User: The target is bacteriohemerythrin from a Pseudomonadota bacterium.

Target sequence: MKWKEEFQHGIIWQDFQHKQLVGNINALISSVTTGNIDEKTFRKTARFVVEYCNTHFKIEEAYMKSHGYPRTNAHVAQHNEFIKELNMLLHEDSADYSEKSSVLLNNLLKLFAEHILTTDKYFAQFLIKHKLV

Starting binder sequence: QEEEDDDEFERAMREMRRELRKLFRKLRRALRRLRRARASGSSSSSEVEEVVAKILDVVADIFDVIFEHWDAFDALLAQ

Predicted complex (target, then binder):
Amino acid sequence: MKWKEEFQHGIIWQDFQHKQLVGNINALISSVTTGNIDEKTFRKTARFVVEYCNTHFKIEEAYMKSHGYPRTNAHVAQHNEFIKELNMLLHEDSADYSEKSSVLLNNLLKLFAEHILTTDKYFAQFLIKHKLV
Amino acid sequence: QEEEDDDEFERAMREMRRELRKLFRKLRRALRRLRRARASGSSSSSEVEEVVAKILDVVADIFDVIFEHWDAFDALLAQ
């Protein structure tokens, strides 16, 4: 999967973090399809995803609350559902990193397709339209 | 106008998610098949290669659905 400029929402920090996510999705696809999966590879991607949640989601939520974004509750609910799924995966007592990596890949692709390219795009346009960036 | 654009965006998003649900089911099945093929010990490299090609095809299809809707989302949000 390659980053396309069309994926940009026009918010510099948001676009940078989305581009980093695409890079990690591509690395995970390669690991899963080649079978080069181990604990180190899984944990590297998992660490990125945890940092993504702690920075990207929190920055967005702070902007939403500060500016009265009408869809704040719906947007935050999507963040919370992803965090719940991530925590379940990371706390699973299993050393089956092949299965864990497949679950993570599915969840990241869903996040990108169903949240980042749609819901985050709507939020970015709200900020631009109201000159909040 | 802004409320009307929001309703159209929501409808377009639901349509895209409907198409994506089918593809994500295919992806999960293909990923499971790949893990089974590698674990069987009697797996042929031909079966593993076939399933990898399927996974990549499904991922490409997911992005094709996104791209089909991307320009529509831009147009709706730019109004």
């Amino acid at each position: 999967m390659k980053w396309k400029e069309e994926f940009q929402h026009g918010i510099i920090w948001q676009d940078f973090q989305h581009k980093q996510l695409v890079g990690n999705i591509n690395a995970l696809i390669s690991s899963v399809t080649t079978g080069n999966i181990d604990e180190k590879t899984f944990r590297k991607t998992a660490r990125f995803v945890v940092e993504y949640c702690n920075t990207h989601f929190k920055i967005e939520e702070a902007y939403m609350k500060s500016h009265g974004y009408p869809r704040t509750n719906a947007h935050v609910a999507q963040h919370n559902e992803f965090i719940k799924e991530l925590n379940m995966l990371l706390h699973e007592d299993s050393a089956d990193y092949s299965e864990k990596s497949s679950v993570l890949l599915n969840n990241l692709l869903k996040l990108f397709a169903e949240h980042i390219l749609t819901t985050d795009k709507y939020f970015a346009q709200f900020l631009i339209k109201h000159k909040l960036v | 106008q802004e409320e009307e654009d929001d309703d159209e965006f929501e409808r377009a998003m639901r349509e895209m998610r409907r198409e994506l649900r089918k593809l994500f089911r295919k992806l999960r099945r293909a990923l499971r098949r790949l893990r089974r093929a590698r674990a069987s010990g009697s797996s042929s490299s031909s079966e593993v290669e076939e399933v990898v090609a399927k996974i990549l095809d499904v991922v490409a299809d997911i992005f094709d659905v996104i791209f089909e809707h991307w320009d529509a989302f831009d147009a709706l949000l730019a109004q």

Advisor: All structures and binding effects here are computed predictions, with no experimental measurement behind them.

User: Binder Asp6 makes a salt bridge with target Arg71 and a hydrogen bond to Tyr122, while binder Asp74 pairs with target Lys121. Does changing aspartate 6 to leucine and aspartate 74 to glycine reduce binding?

Advisor: Yes, it reduces predicted binding, so the starting design remains the running best. Leu6 merely rests against target Arg71 and Tyr122, and Gly74 hardly reaches Lys121. Losing both charge pairs probably contributes.

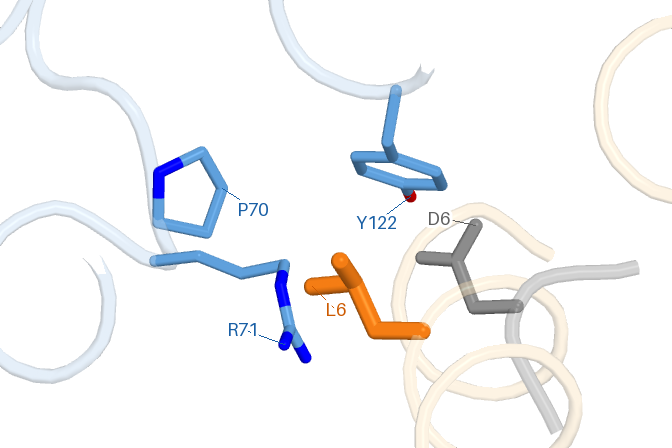
Aspartate 6 to leucine, with the old side chain gray, the new one orange, and target Pro70, Arg71 and Tyr122 blue. In every panel, a dashed line is a polar contact in that particular model; the discussion ignores those that don't recur across predictions.

User: In the binder's first helix, Met13 lies against target Thr118 and Ala39 has no stable partner. Can you tell me whether methionine 13 to arginine with alanine 39 to arginine damages the interface?

Advisor: No, it likely benefits binding, and this mutant becomes the running best. Arg13 hydrogen-bonds to target Gln78, Thr118, Thr119 and the Glu114 backbone. Arg39 forms a salt bridge with target Asp96, and binder Arg17 gains one with Glu114. Long hydrogen-bond donors seem to suit these polar patches, though either edit could drive the gain.

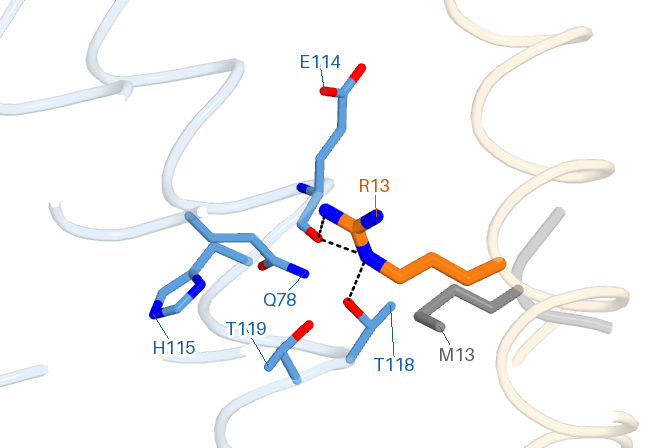
Methionine 13 to arginine, with target Gln78, Glu114, Thr118 and Thr119.

User: Binder Leu20 grazes target Ala113 and Glu114, and binder Phe24 sits on target Leu109 and Lys110. Imagine the running best with leucine 20 to tyrosine and phenylalanine 24 to methionine. How would affinity compare?

Advisor: Predicted affinity is much lower. Tyr20 presses against target Ala113 and Glu114, Met24 trades Lys110 for Asn106, and binder Arg13 loses target Gln78. The bulkier tyrosine may displace the helix, or methionine may cover the surface less well than a flat ring.

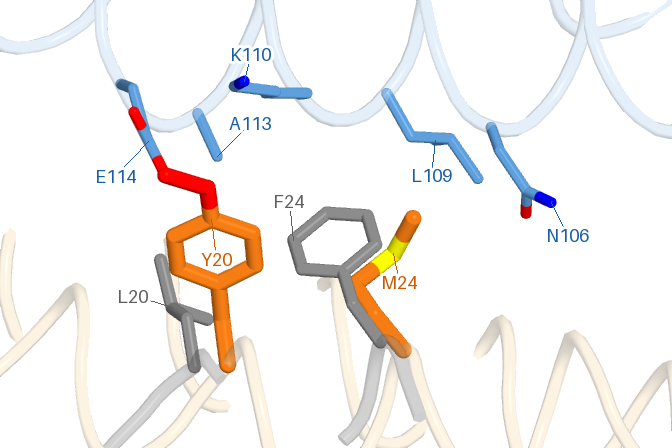
Leucine 20 to tyrosine and phenylalanine 24 to methionine, with target Leu109, Lys110, Ala113 and Glu114.

User: Besides Leu20 near target Ala113 and Glu114, the binder has Arg28 against target Asn106. Do leucine 20 to lysine and arginine 28 to serine leave binding unchanged?

Advisor: No, predicted binding drops sharply. No reliable bound arrangement emerges, so contacts cannot explain it. One possibility is that Leu20 helps hold the binder's helices together, a role that suits a charged residue poorly.

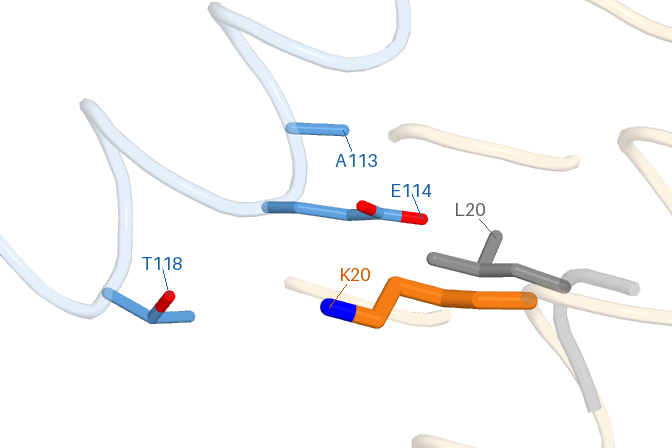
Leucine 20 to lysine, with target Ala113, Glu114 and Thr118.

User: Binder Phe9 touches target Arg71, Thr118 and Tyr122, and Phe63, in the binder's second helix, touches target Met1, Phe7 and Phe112. Is phenylalanine 9 to tryptophan with phenylalanine 63 to isoleucine favourable or unfavourable?

Advisor: Favourable in the prediction, and both edits join the running best. Trp9 covers target Thr118 and Tyr122, Ile63 makes no lasting contact, and the backbone of binder Leu77 gains a hydrogen bond to target Lys129. The broader ring may fit better, but the contacts don't clearly explain the gain.

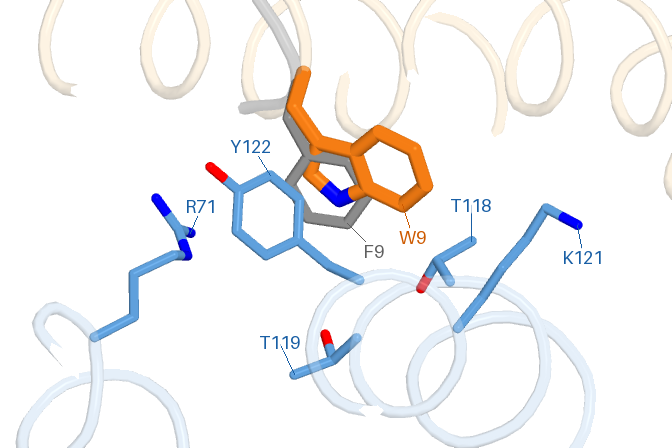
Phenylalanine 9 to tryptophan, with target Arg71, Thr118 and Tyr122.

User: Binder Met16 rests on target Thr118, and binder Ile66 on target Ala113 and Leu117. I'm thinking about methionine 16 to leucine with isoleucine 66 to lysine. Worth it?

Advisor: Not for binding; no real change is expected, so the running best stays. Leu16 only brushes the target and Lys66 has no settled partner. New packing by binder Leu20 and Val59 may compensate.

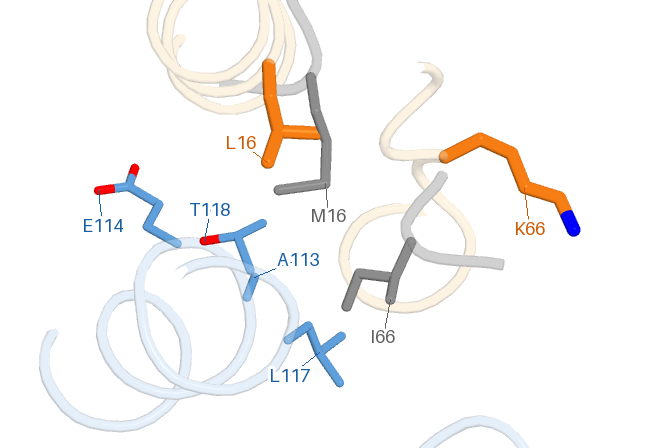
Methionine 16 to leucine and isoleucine 66 to lysine, with target Ala113, Leu117 and Thr118.

User: Binder Glu2, in a loop, has no stable contact, while binder Arg17 forms a salt bridge with target Glu114. Does glutamate 2 to valine with arginine 17 to threonine reduce binding?

Advisor: Yes, the model has it weakening. Val2 stays clear of the target, and the short, neutral Thr17 scarcely reaches Glu114. Binder Arg13 also loses hydrogen bonds to target Gln78, Glu114 and Thr118, suggesting that Arg17 steadies its neighbour.

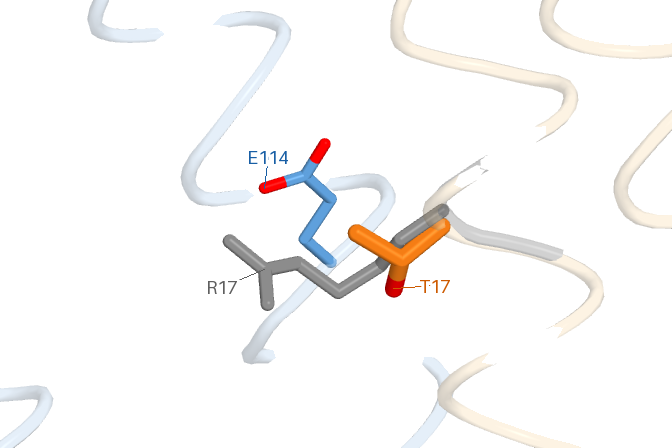
Arginine 17 to threonine, with target Glu114.

User: Binder Glu10 pairs with target Arg71, as binder Arg17 does with target Glu114. Would glutamate 10 to histidine with arginine 17 to histidine damage the interface?

Advisor: Yes, binding likely suffers. His10 hydrogen-bonds to target Arg71 and His17 touches Glu114, but histidine is mostly uncharged and neither salt bridge survives. Binder Arg13 sheds the same hydrogen bonds as before, again pointing to a supporting role for Arg17.

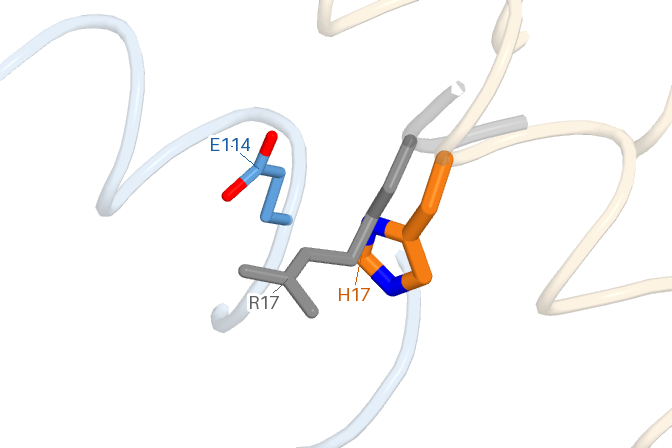
Arginine 17 to histidine, with target Glu114.

User: Binder Arg38 hydrogen-bonds to the backbone of target Val32 and Thr33 and touches Gly35. Binder Phe73 lies on target Thr118 and Lys121. How would a version with arginine 38 to glutamine and phenylalanine 73 to tyrosine compare?

Advisor: Its computed affinity is lower than the running best's. Gln38 keeps the backbone bonds but misses Gly35, while Tyr73 leaves its partners and just skims target Tyr122. Arginine's charge may suit that target helix end better, or tyrosine's hydroxyl may fit poorly.

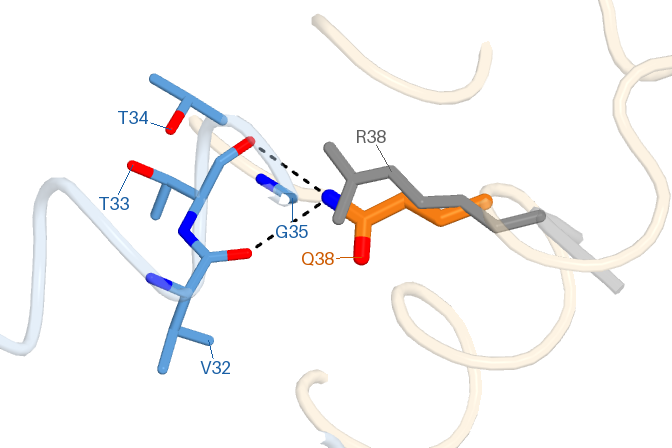
Arginine 38 to glutamine, with target Val32, Thr33 and Gly35.

User: Binder Phe24 covers target Leu109 and Lys110. Binder Leu77 contacts target Lys121, Tyr122 and Gln125, with a backbone bond to Lys129. Do phenylalanine 24 to tryptophan and leucine 77 to methionine leave binding unchanged?

Advisor: No, modelled binding goes down. Trp24 extends to target Ala113 and hydrogen-bonds to Glu114, while Met77 keeps the packing but loses Lys129. Extra contact does not guarantee a better fit, and the flexible methionine may be the liability.

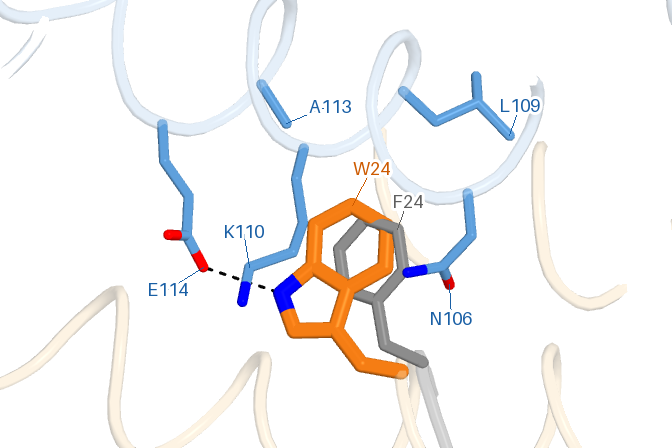
Phenylalanine 24 to tryptophan, with target Leu109, Lys110, Ala113 and Glu114.

User: Binder Asp6 engages target Arg71 and Tyr122, and binder Leu27 is only just in reach of target Asn106 and Leu109. State whether aspartate 6 to glutamate with leucine 27 to phenylalanine is favourable.

Advisor: It is predicted to be favourable, and both edits are carried forward. Phe27 settles onto target Leu105, Asn106 and Leu109, and binder Ile62 also reaches Leu109. Glu6 holds no steady contact, so the ring filling a largely hydrophobic patch is the likelier cause, though it is not tested alone.

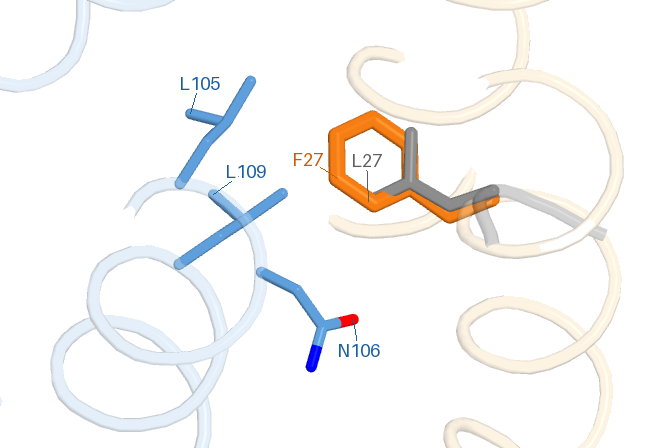
Leucine 27 to phenylalanine, with target Leu105, Asn106 and Leu109.

User: Binder Ile63 now touches target Met1, and binder Leu77 still meets target Lys121, Tyr122 and Gln125. Is isoleucine 63 to leucine with leucine 77 to methionine worth it?

Advisor: Probably not; binding is predicted to fall. Both residues keep their partners, although binder Ile62 slips off target Leu109. The contacts explain little, but both mutants containing Met77 lose ground, casting suspicion on it.

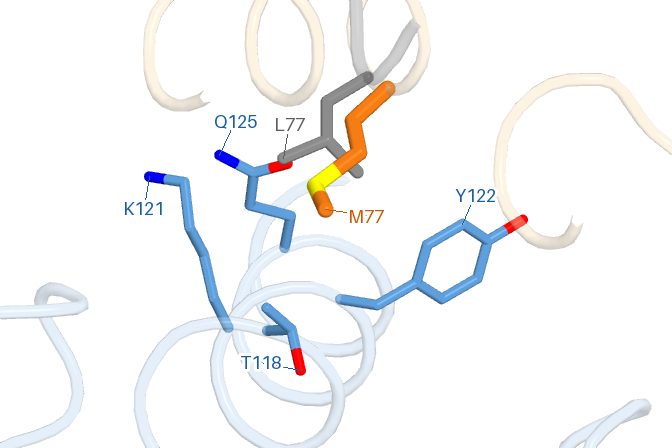
Leucine 77 to methionine, with target Lys121, Tyr122 and Gln125.

User: Binder Leu31 rests on target Ser102, and binder Phe67 on target Lys4, Glu6 and Phe7. Does leucine 31 to asparagine with phenylalanine 67 to tyrosine reduce binding?

Advisor: Yes, and the predicted loss is large. Asn31 still meets Ser102 and Tyr67 hydrogen-bonds to Lys4, but binder Leu34 and Ile62 lose target Val32 and Leu109. Asparagine is polar and a poor helix former, so it may loosen the nearby hydrophobic packing; the tyrosine could also contribute.

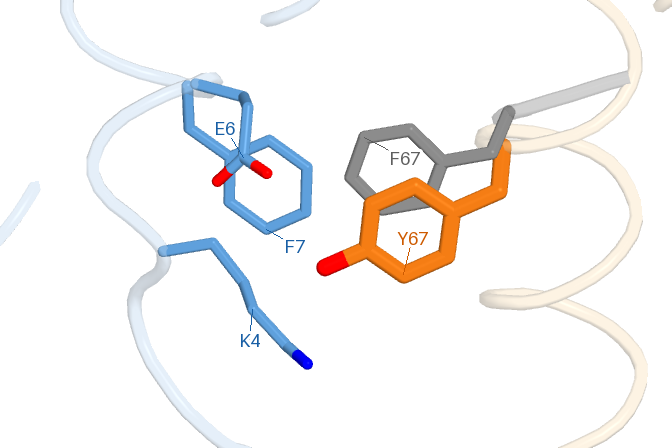
Phenylalanine 67 to tyrosine, with target Lys4, Glu6 and Phe7.

User: Binder Glu2 still has no partner, and binder Phe67 has target Lys4, Glu6 and Phe7. Could you tell me whether glutamate 2 to glutamine with phenylalanine 67 to isoleucine harms the interface?

Advisor: No, binding likely holds, and the running best is retained. Gln2 stays free, while Ile67 keeps target Lys4 and Phe7, and binder Trp70 also reaches Phe7. Position 67 apparently needs no aromatic ring.

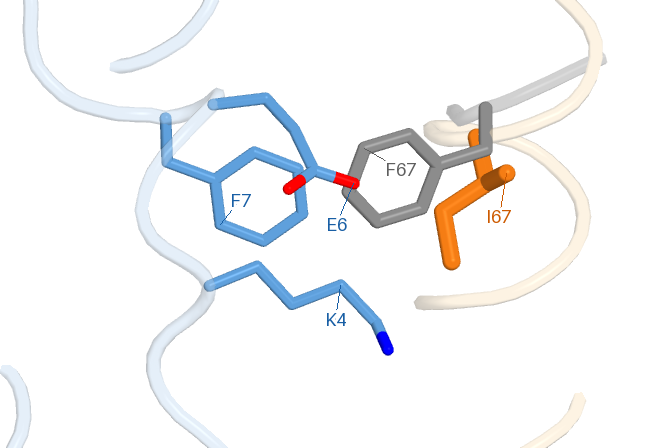
Phenylalanine 67 to isoleucine, with target Lys4, Glu6 and Phe7.

User: Binder Arg28 lies against target Asn106, and binder Arg38 bonds to the backbone of target Val32 and Thr33. Imagine arginine 28 to leucine with arginine 38 to leucine. How would affinity compare?

Advisor: It is expected to be far below the running best's. Leu28 contacts target Ser102 and Asn106, but Leu38 makes only glancing contact, and binder Arg35 loses its bond to Ser102. Leucine's side chain cannot donate hydrogen bonds, so this end probably loses an anchor.

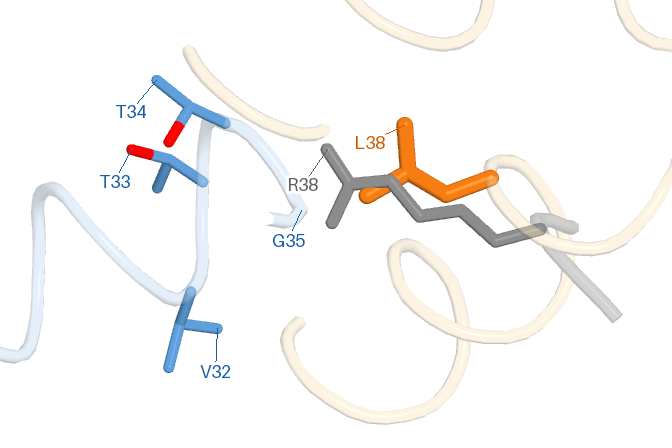
Arginine 38 to leucine, with target Val32, Thr33 and Gly35.

User: Binder Ile63 touches target Met1, beside binder Phe67 on target Lys4, Glu6 and Phe7. Do isoleucine 63 to leucine and phenylalanine 67 to leucine leave binding unchanged?

Advisor: Yes, it is about the same in the model, so neither edit is kept. Leu63 retains Met1, and Leu67 retains Lys4 and Phe7. Leu63 seems tolerated, which further implicates Met77 in their earlier pairing.

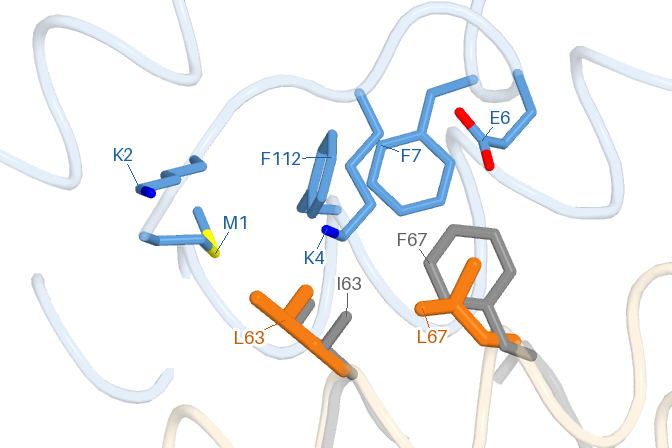
Isoleucine 63 to leucine and phenylalanine 67 to leucine, with target Met1, Lys4, Glu6 and Phe7.

User: Binder Arg35 lies along target Ser98 and Glu99 and hydrogen-bonds to Ser102, while binder Leu56 grazes target Ile29. Is arginine 35 to lysine with leucine 56 to glutamate favourable or unfavourable?

Advisor: Neither; the prediction looks neutral, and the running best stands. Lys35 switches to a salt bridge with target Asp96, plausibly offsetting the lost contacts. Glu56 has no steady partner, but leucine offered the target little there.

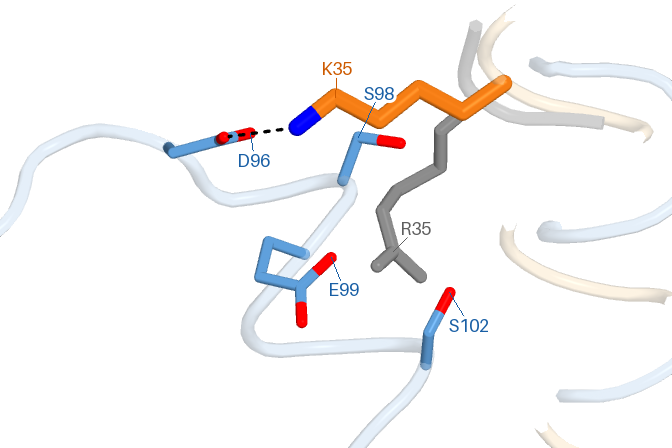
Arginine 35 to lysine, with target Asp96, Ser98, Glu99 and Ser102.

User: With binder Phe67 on target Lys4, Glu6 and Phe7, and binder Leu77 on target Lys121, Tyr122 and Gln125, is phenylalanine 67 to methionine with leucine 77 to tryptophan worth trying?

Advisor: Probably not, as weaker binding is predicted. Met67 keeps only target Glu6, and Trp77 finds no new partners despite its size. Losing target Phe7 may matter, as may replacing the compact leucine.

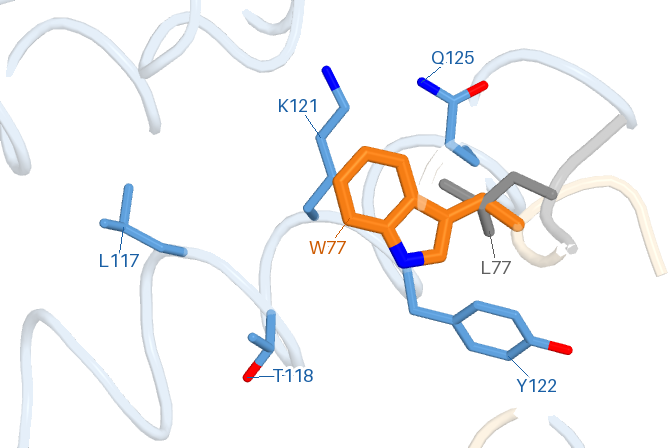
Leucine 77 to tryptophan, with target Lys121, Tyr122 and Gln125.

User: Which design is best overall?

Advisor: The one carrying Glu6, Trp9, Arg13, Phe27, Arg39 and Ile63. It is predicted to bind far better than the start, with a confidently modelled interface.

Final sequence: QEEEDEDEWERARREMRRELRKLFRKFRRALRRLRRARRSGSSSSSEVEEVVAKILDVVADIIDVIFEHWDAFDALLAQ

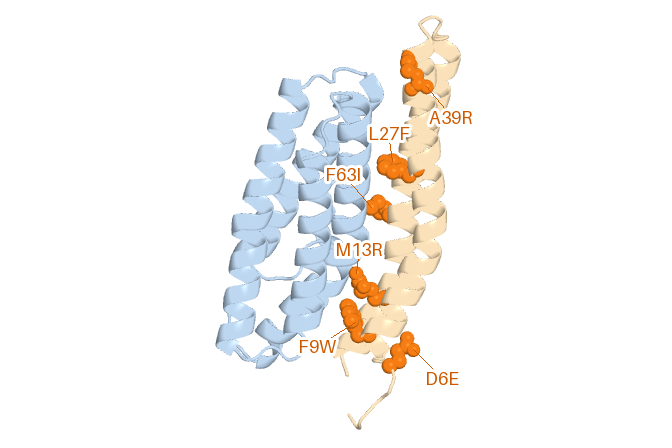
The final complex, with the target pale blue, the binder pale orange and the changed side chains as orange spheres.

User: What does this target want from a binder?

Advisor: The predictions favor a first helix that combines arginines with hydrophobic packing. Binder Arg13 and Arg17 engage target Glu114 and the polar groups around Thr118, and binder Arg38 holds the target backbone at Val32 and Thr33. Binder Trp9 covers target Thr118 and Tyr122, while binder Phe24 and Phe27 surround target Leu109. Acidic binder residues suit target Arg71 and Lys121, met in the final design by Asp7 and Asp74.

Leucine is favored at binder positions 20, 31 and 77. Positions 63 and 67 accept branched hydrophobic side chains, and 35 accepts lysine. Because edits come in pairs, individual assignments are tentative, but the predictions argue against shortening Arg17 or Arg38, replacing Arg28 or Phe24, making positions 20 or 31 polar, and adding bulk simply to gain contact.